Q: The target is an FeS cluster biogenesis domain-containing protein from Nitrospirota.

Target sequence: MNTPDTTTPAPVVTLSESAVKEVKRLINVQGMTEGGLRLGVKGGGCSGLSYTINFDDKIGQYDAVYDIEGIKVIVDAKSAIYLQGTQLDFQKDLMGGQFKFVNPNANKTCGCGESFSA

Starting minibinder: GPSPAEEARARNMLRDFLRYVRMLVEEAGEHHDARRLERRARRVERQRDRLSADEIARRLQEFREADFGVDPEDPASVKELVEIIFDQLRRIQQ

Predicted starting complex, target first:
């Protein structure tokens, strides 16, 4: 028996089960059936970077596009490097919830974790 | 040596870096550093499927030289991203 025989390109980022459910809920509620979930990184956080989460119907030539549980996930080429190995999670509470990126490989953390604009 | 998961992660990071470099080269057009960056990236791309994680780290080190200032929105971006990848590869391989 061989160990892994072929590597298909794995998605740069994973989505938790709760994140998948919430993204699908938002797509249905907002009627965004032709677009995808764009995940990215921009300046503006404590370390000068922050995560971004948007719905987007445009895909550039250099975007990476993944199908994760039926969700089209779009990551630009630069953001993909920052997001490698992270997971998008959705943490529910009684007042709603929020998306968070979890990075299990981070050795240094800044308390500025995430932002989400609807 | 590196585990299969570490090898896969290294290959994914290299793939994403090379995609970013292709984007920068296309956007930079006739910038003199763009041709140098393109040639280096093409050499690594042709070998991509045959490189181990250690070899990937060594190839990425070739991009650490003084600034390829081809990204007008982030002039140090190539060097910074290479350092991020290189640091992650070192941690995985320790």
């Amino acid at each position: 028996m061989n160990t892994p025989d072929t590597t298909t390109p794995a998605p740069v980022v994973t989505l938790s089960e709760s994140a998948v459910k919430e993204v699908k809920r938002l797509i249905n509620v907002q009627g965004m059936t032709e677009g995808g979930l764009r995940l990215g990184v921009k300046g503006g956080g404590c370390s000068g970077l922050s995560y971004t989460i948007n719905f987007d119907d445009k895909i550039g030539q250099y975007d990476a596009v993944y199908d994760i549980e039926g969700i089209k996930v779009i990551v630009d080429a630069k953001s993909a490097i920052y997001l490698q190995g992270t997971q998008l999670d959705f943490q529910k509470d009684l007042m709603g919830g929020q998306f968070k990126f979890v990075n299990p490989n981070a050795n240094k953390t800044c308390g500025c974790g995430e932002s989400f604009s609807a | 040596g590196p585990s299969p998961a570490e090898e896969a992660r290294a290959r994914n990071m290299l793939r994403d870096f090379l995609r970013y470099v292709r984007m920068l080269v296309e956007e930079a057009g006739e910038h003199h550093d763009a041709r140098r960056l393109e040639r280096r990236a093409r050499r690594v791309e042709r070998q991509r499927d045959r490189l181990s994680a250690d070899e990937i780290a060594r190839r990425l080190q070739e991009f650490r030289e003084a600034d390829f200032g081809v990204d007008p929105e982030d002039p140090a971006s190539v060097k910074e991203l290479v350092e991020i990848i290189f640091d992650q590869l070192r941690r995985i391989q320790q």

A: All structures and outcomes here are computed predictions, untested by experiment.

Q: The binder's Phe17 rests against target Ile81, while its Glu7 and Phe68 make no steady contact. Would you expect Glu7Arg + Phe17His + Phe68Arg to loosen its hold?

A: Yes, the predicted hold loosens greatly. The mutant cannot be placed reliably on the target, and no single mutation can be blamed.

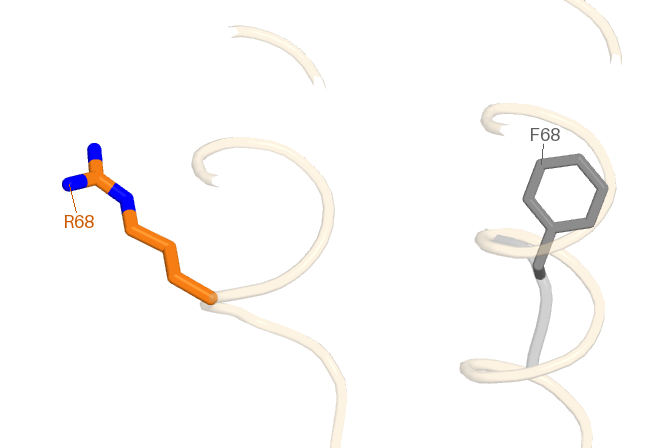
Phe68Arg overlaid on the earlier pose, with the old side chain gray and the new one orange; target residues, otherwise blue, are too distant to appear. Only one of the repeated predictions is pictured each time, with dashes for its possible hydrogen bonds; only those that persist from model to model count as bonds in the text.

Q: Binder Glu26 touches and hydrogen-bonds to target Tyr62. If Phe17His + Glu26Asp were the only difference from the start, would binding remain the same?

A: No, predicted binding would fall sharply, leaving no dependable pose. A more polar ring beside target Ile81 and a shorter reach toward Tyr62 could both contribute.

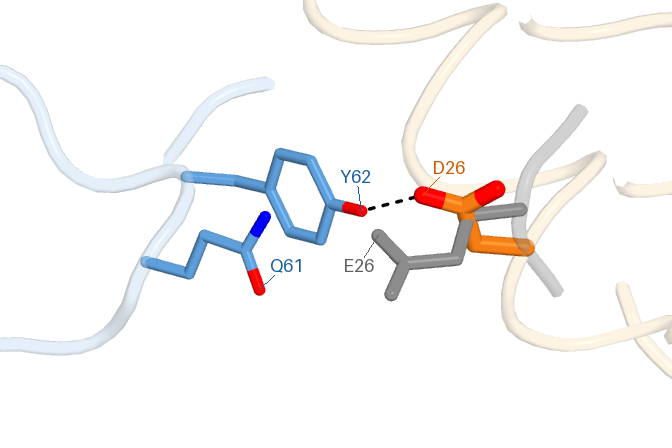
Glu26Asp with target Gln61 and Tyr62.

Q: Binder Arg40 has no steady partner on the target. Should Phe17His + Arg40Glu + Phe68Arg go into the affinity-maturation round?

A: No; it seems to undermine predicted binding badly, and no clear pose emerges. Every mutant so far shares Phe17His, which suggests the starting design tolerates it poorly.

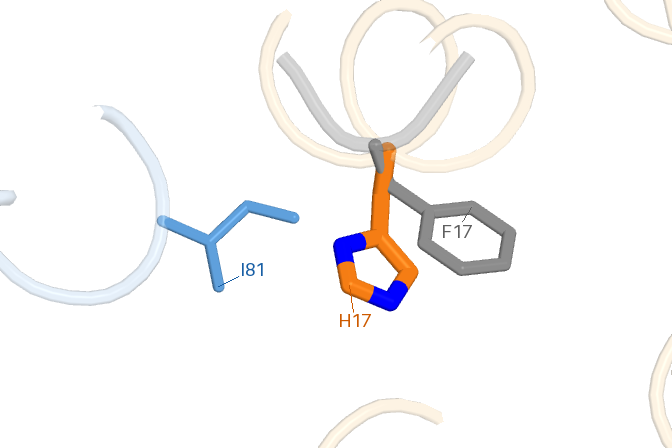
Phe17His overlaid on the earlier pose, with target Ile81.

Q: Ile85, on the binder's fourth helix, touches target Ile81. Is Phe17His + Glu26Asp + Ile85Phe something I'd regret ordering?

A: No, it greatly improves predicted binding and becomes the running best. His17 and Asp26 keep their predecessors' contacts, but the binder shifts. Its Tyr20 and Arg64 now meet target Ile81, and Arg64 forms a backbone hydrogen bond with target Tyr82. Binder Arg22, Asp74 and Leu81 lose their contacts with target Tyr62, Lys78 and Ile81, respectively.

Only Ile85Phe separates this mutant from Phe17His + Glu26Asp, so it makes the difference in this background. Yet Phe85 has no steady target contact. Its bulk may act indirectly, changing how the binder's helices sit together.

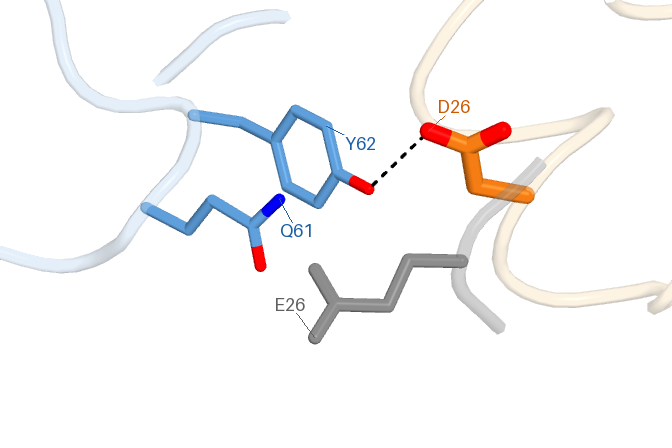
Glu26Asp beside target Gln61 and Tyr62.

Q: In the running best, Tyr20 lies against target Ala77, Lys78 and Ile81. Binder Asp67 salt-bridges to target Lys78 and hydrogen-bonds to Tyr82, and binder Phe68 touches target Leu49. Would you expect Tyr20Glu + Asp67Tyr + Phe68Met to loosen the hold?

A: Yes, the modelled hold is far looser, with no trustworthy pose. Putting a charge on a largely nonpolar patch while removing a salt bridge is plausibly costly.

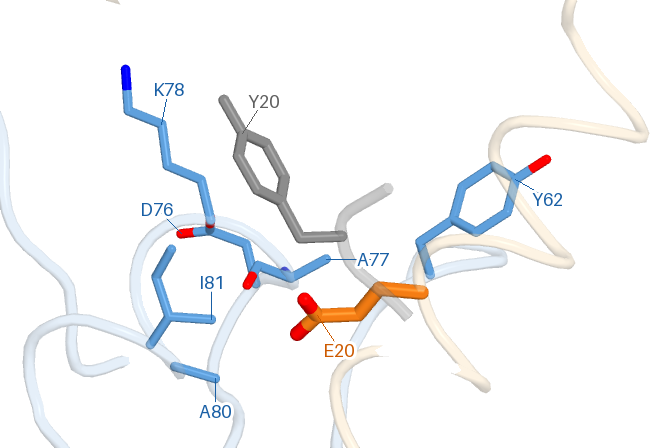
Tyr20Glu overlaid on the earlier pose, with target residues including Ala77, Lys78 and Ile81.

Q: Binder Arg15 grazes target Pro9, Ala10 and Tyr66, while binder Arg64 lies along target Ile81 and Tyr82. If Arg15Ile + Arg64Tyr were the only difference from the running best, would binding remain the same?

A: No, computed binding would drop steeply, and the placement becomes uncertain. A rigid tyrosine may be unable to reproduce the reach and hydrogen bonding of Arg64, though Arg15Ile could also matter.

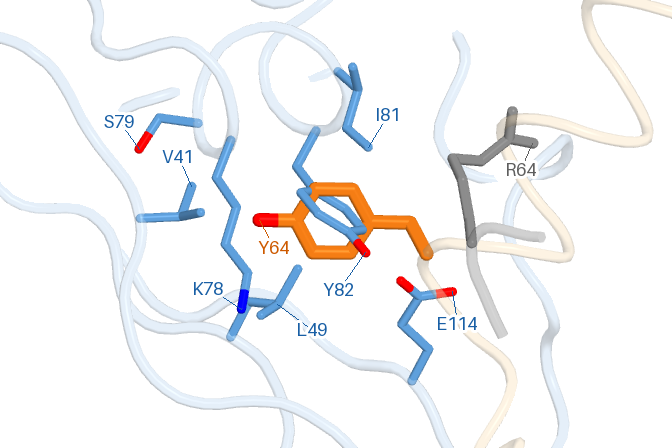
Arg64Tyr overlaid on the earlier pose, with target residues including Lys78, Ile81 and Tyr82.

Q: Binder Met23 contacts target Tyr62, and binder Phe63 just brushes target Ile81. Should Met23Phe + Phe63Tyr go into the maturation round?

A: No; predicted binding suffers severely, with no credible arrangement. Phenylalanine may fit poorly where flexible methionine adapts, or the new hydroxyl at position 63 may disturb the binder's own packing.

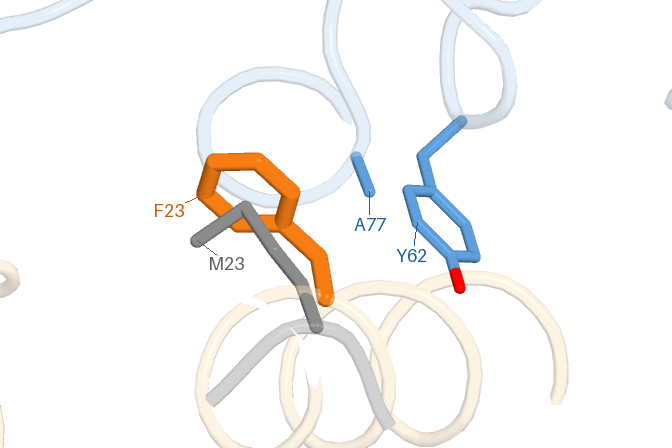
Met23Phe with target Tyr62 and Ala77.

Q: Binder Arg58 has no steady contact, unlike Tyr20 on the target helix and Phe68 at target Leu49. Would I regret ordering Tyr20Trp + Arg58Glu + Phe68Glu?

A: Probably; predicted binding gets much worse, and the new contacts cannot be read reliably. Tryptophan may be too large for the tyrosine's place, and two new acids could unsettle the binder's third helix.

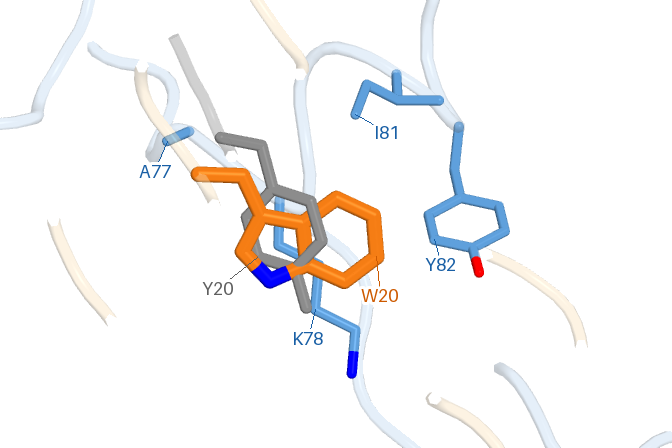
Tyr20Trp with target Ala77, Lys78, Ile81 and Tyr82.

Q: Binder Met23 leans on target Tyr62, whereas binder Glu65 has no lasting contact. Would you expect Met23Gln + Glu65Ala to loosen the hold?

A: Yes, it is predicted to loosen greatly, without a settled pose. Glutamine is near methionine in size but polar. Position 23 may need both flexibility and nonpolar character, although neither replacement comes alone.

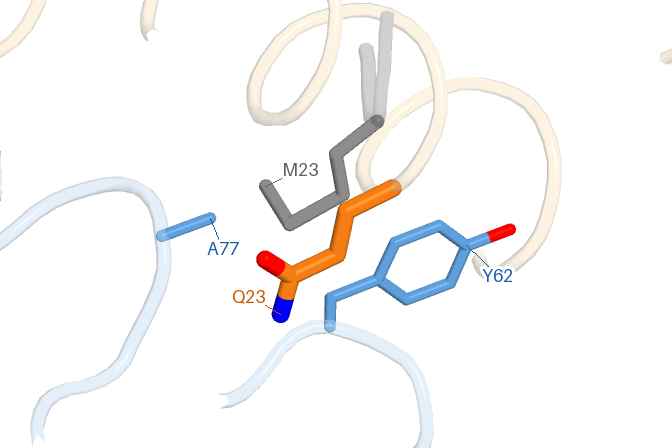
Met23Gln with target Tyr62 and Ala77.

Q: Binder Arg40 still lacks a steady contact, and binder Phe68 touches target Leu49. If Arg40Glu + Phe68Arg were the only difference, would binding remain the same?

A: No, predicted binding would increase, making this the running best. Arg68 lies against target Tyr82, while Glu40 gains no steady partner. Arginine's flat, charged tip suits an aromatic ring, which may explain the gain, but neither mutation is isolated. The same pair fares badly alongside Phe17His in the starting design, so its value may depend on the shifted pose.

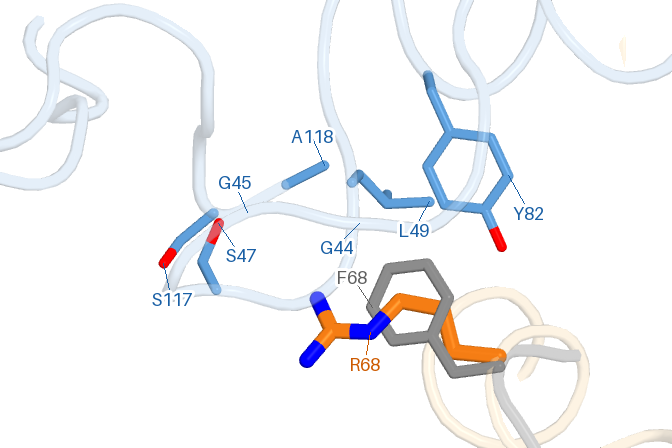
Phe68Arg with target residues including Ser47, Leu49 and Tyr82.

Q: Binder Asp16 touches target Ala80, and binder Asp67 hydrogen-bonds to target Tyr82. Should Asp16His + Asp67Trp go into the maturation round?

A: No; it seems to weaken computed binding greatly. His16 keeps target Ala80 and adds Val12, while Trp67 touches target Ile81 and Tyr82 and retains the hydrogen bond. Binder Arg9 and Met13 also gain contacts, with target Gln84 and Ile81 respectively. However, binder Arg64 loses both its packing and its backbone hydrogen bond. Tryptophan may crowd it out, and the added contacts apparently do not compensate.

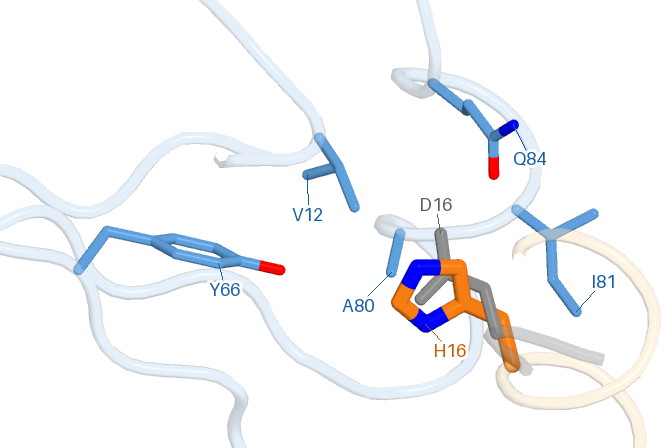
Asp16His with target residues including Val12, Ala80 and Ile81.

Q: Binder Met13 touches target Gln84, and binder Arg15 now hydrogen-bonds to the backbone of target Ala10. Is Met13Asn + Arg15Met something I'd regret ordering?

A: Not really; predicted binding is about unchanged, and the running best stays. Asn13 still meets target Gln84, while Met15 has no steady contact. The lost hydrogen bond seems to matter little, perhaps because water readily replaces it.

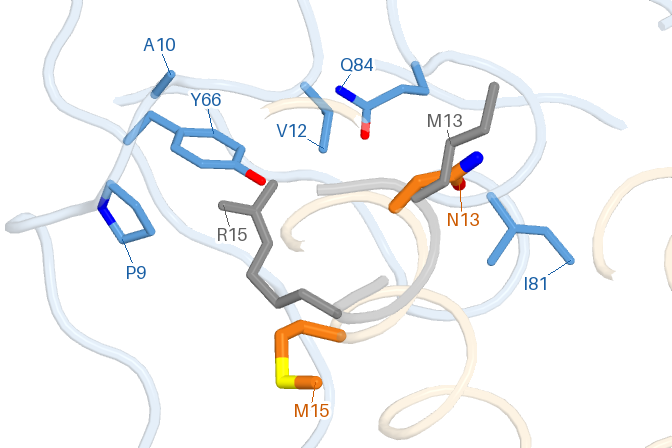
Met13Asn + Arg15Met with target residues including Pro9, Ala10 and Gln84.

Q: The binder's Gln61 hydrogen-bonds to the backbone of target Ala118. Its Asp16 meets target Ala80, and its Arg64 engages target Ile81 and Tyr82. Would you expect Asp16Val + Gln61His + Arg64Leu to loosen the hold?

A: Yes, the modelled hold loosens, and the pose shifts. Val16 touches target Ala80 and Ile81, His61 has no steady contact, and Leu64 keeps the packing without the hydrogen bond. Extra nonpolar contact probably cannot repay the lost backbone bonds.

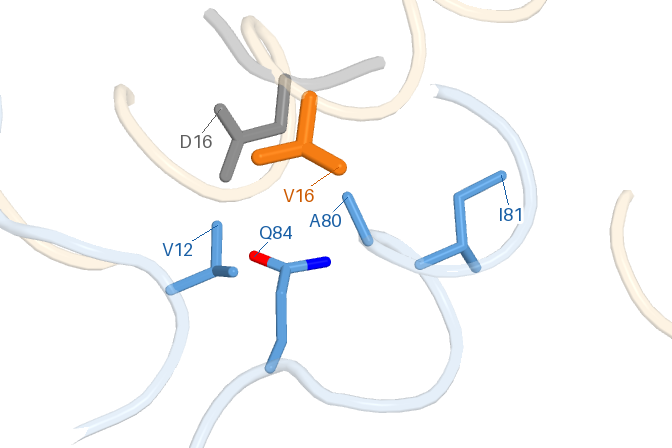
Asp16Val with target Val12, Ala80, Ile81 and Gln84.

Q: Binder Arg9 only skims target Gln84 and Asn105, while binder Arg64 has its bond to target Tyr82. With only Arg9Met + Arg64Phe changed, would binding remain the same?

A: No, it is predicted to fall sharply, with no convincing pose. Mutants carrying tyrosine, leucine or phenylalanine at position 64 all lose ground, suggesting that arginine's long, hydrogen-bonding side chain matters, though each carries other mutations.

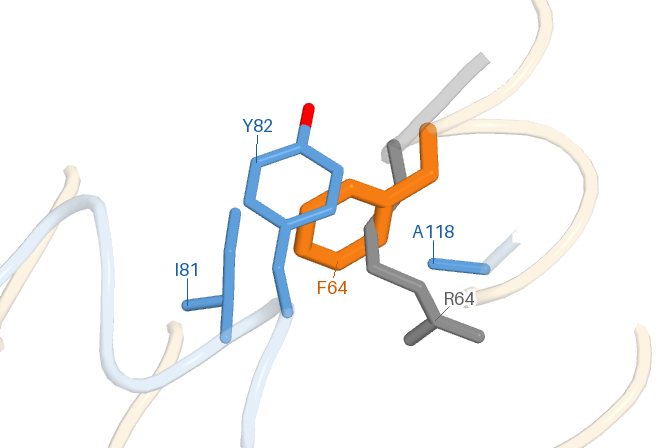
Arg64Phe overlaid on the earlier pose, with target Ile81, Tyr82 and Ala118.

Q: Binder His17 touches target Ile81, and binder Asp67 bonds to target Tyr82. Should His17Tyr + Asp67Asn go into the maturation round?

A: No; expected binding is far weaker, and the docking is unresolved. Tyrosine may be too bulky at position 17 in this pose, or position 67 may need its negative charge near target Lys78.

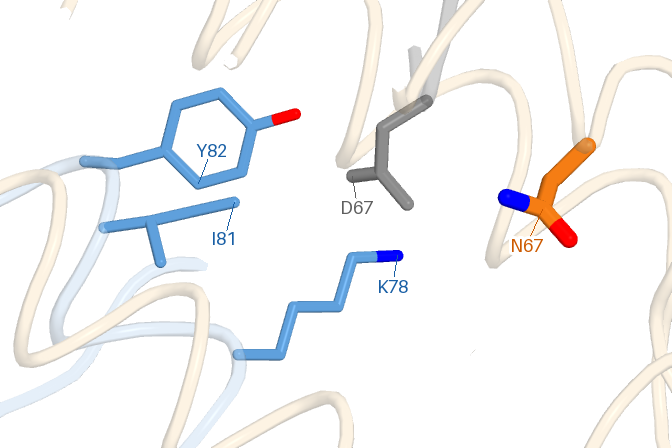
Asp67Asn overlaid on the earlier pose, with target Lys78, Ile81 and Tyr82.

Q: Binder Tyr20 covers target Ala77, Lys78 and Ile81, while binder Met23 and Asp26 meet target Tyr62. Would I regret ordering Tyr20Glu + Met23Phe + Asp26Asn?

A: Probably; predicted binding gets far worse, with no reliable complex to inspect. Tyr20Glu and Met23Phe each appear in other poor mutants, consistent with disrupted packing along the binder's first helix. The effect of Asp26Asn cannot be separated.

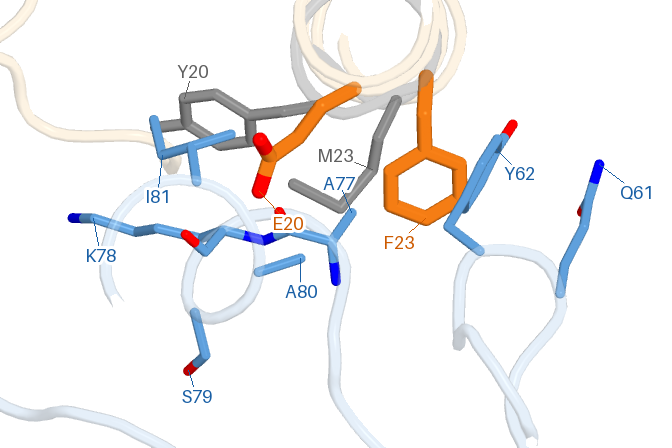
Tyr20Glu + Met23Phe overlaid on the earlier pose, with target residues including Tyr62, Ala77, Lys78 and Ile81.

Q: Which design comes out best overall?

A: The one carrying Phe17His + Glu26Asp + Arg40Glu + Phe68Arg + Ile85Phe. It is predicted to bind far better than the start, with a confidently modelled interface.

Final sequence: GPSPAEEARARNMLRDHLRYVRMLVDEAGEHHDARRLEREARRVERQRDRLSADEIARRLQEFREADRGVDPEDPASVKELVEIFFDQLRRIQQ

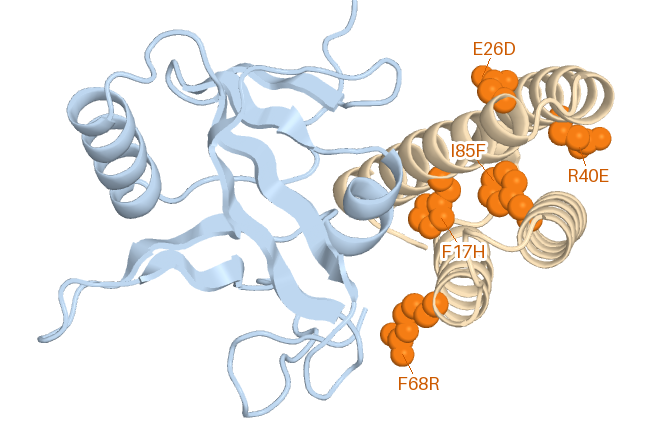
The final complex, with the target pale blue, the binder pale orange and side chains that differ from the start as orange spheres.

Q: What does this target want from a binder?

A: The predictions favor covering the target helix from Ala77 to Tyr82, along with the loop residue Tyr62. On the binder's first helix, that means tyrosine at 20 across target Ala77, Lys78 and Ile81, flanked by Asp16 and His17. Flexible, nonpolar Met23 and a hydrogen-bonding acid at 26 meet target Tyr62.

On the binder's third helix, they favor side chains that combine packing with polar interactions: Arg64, Asp67 and Arg68 around target Tyr82, and Gln61 reaching the backbone of target Ala118. Binder Phe85 appears to support this arrangement indirectly, while positions 13 and 15 look tolerant.

They disfavor an acid or a larger ring at binder position 20, a ring or an amide at 23, His17 without Phe85, and replacing or displacing Arg64, even for extra contacts elsewhere. Because the mutations come in groups, these preferences remain inferences.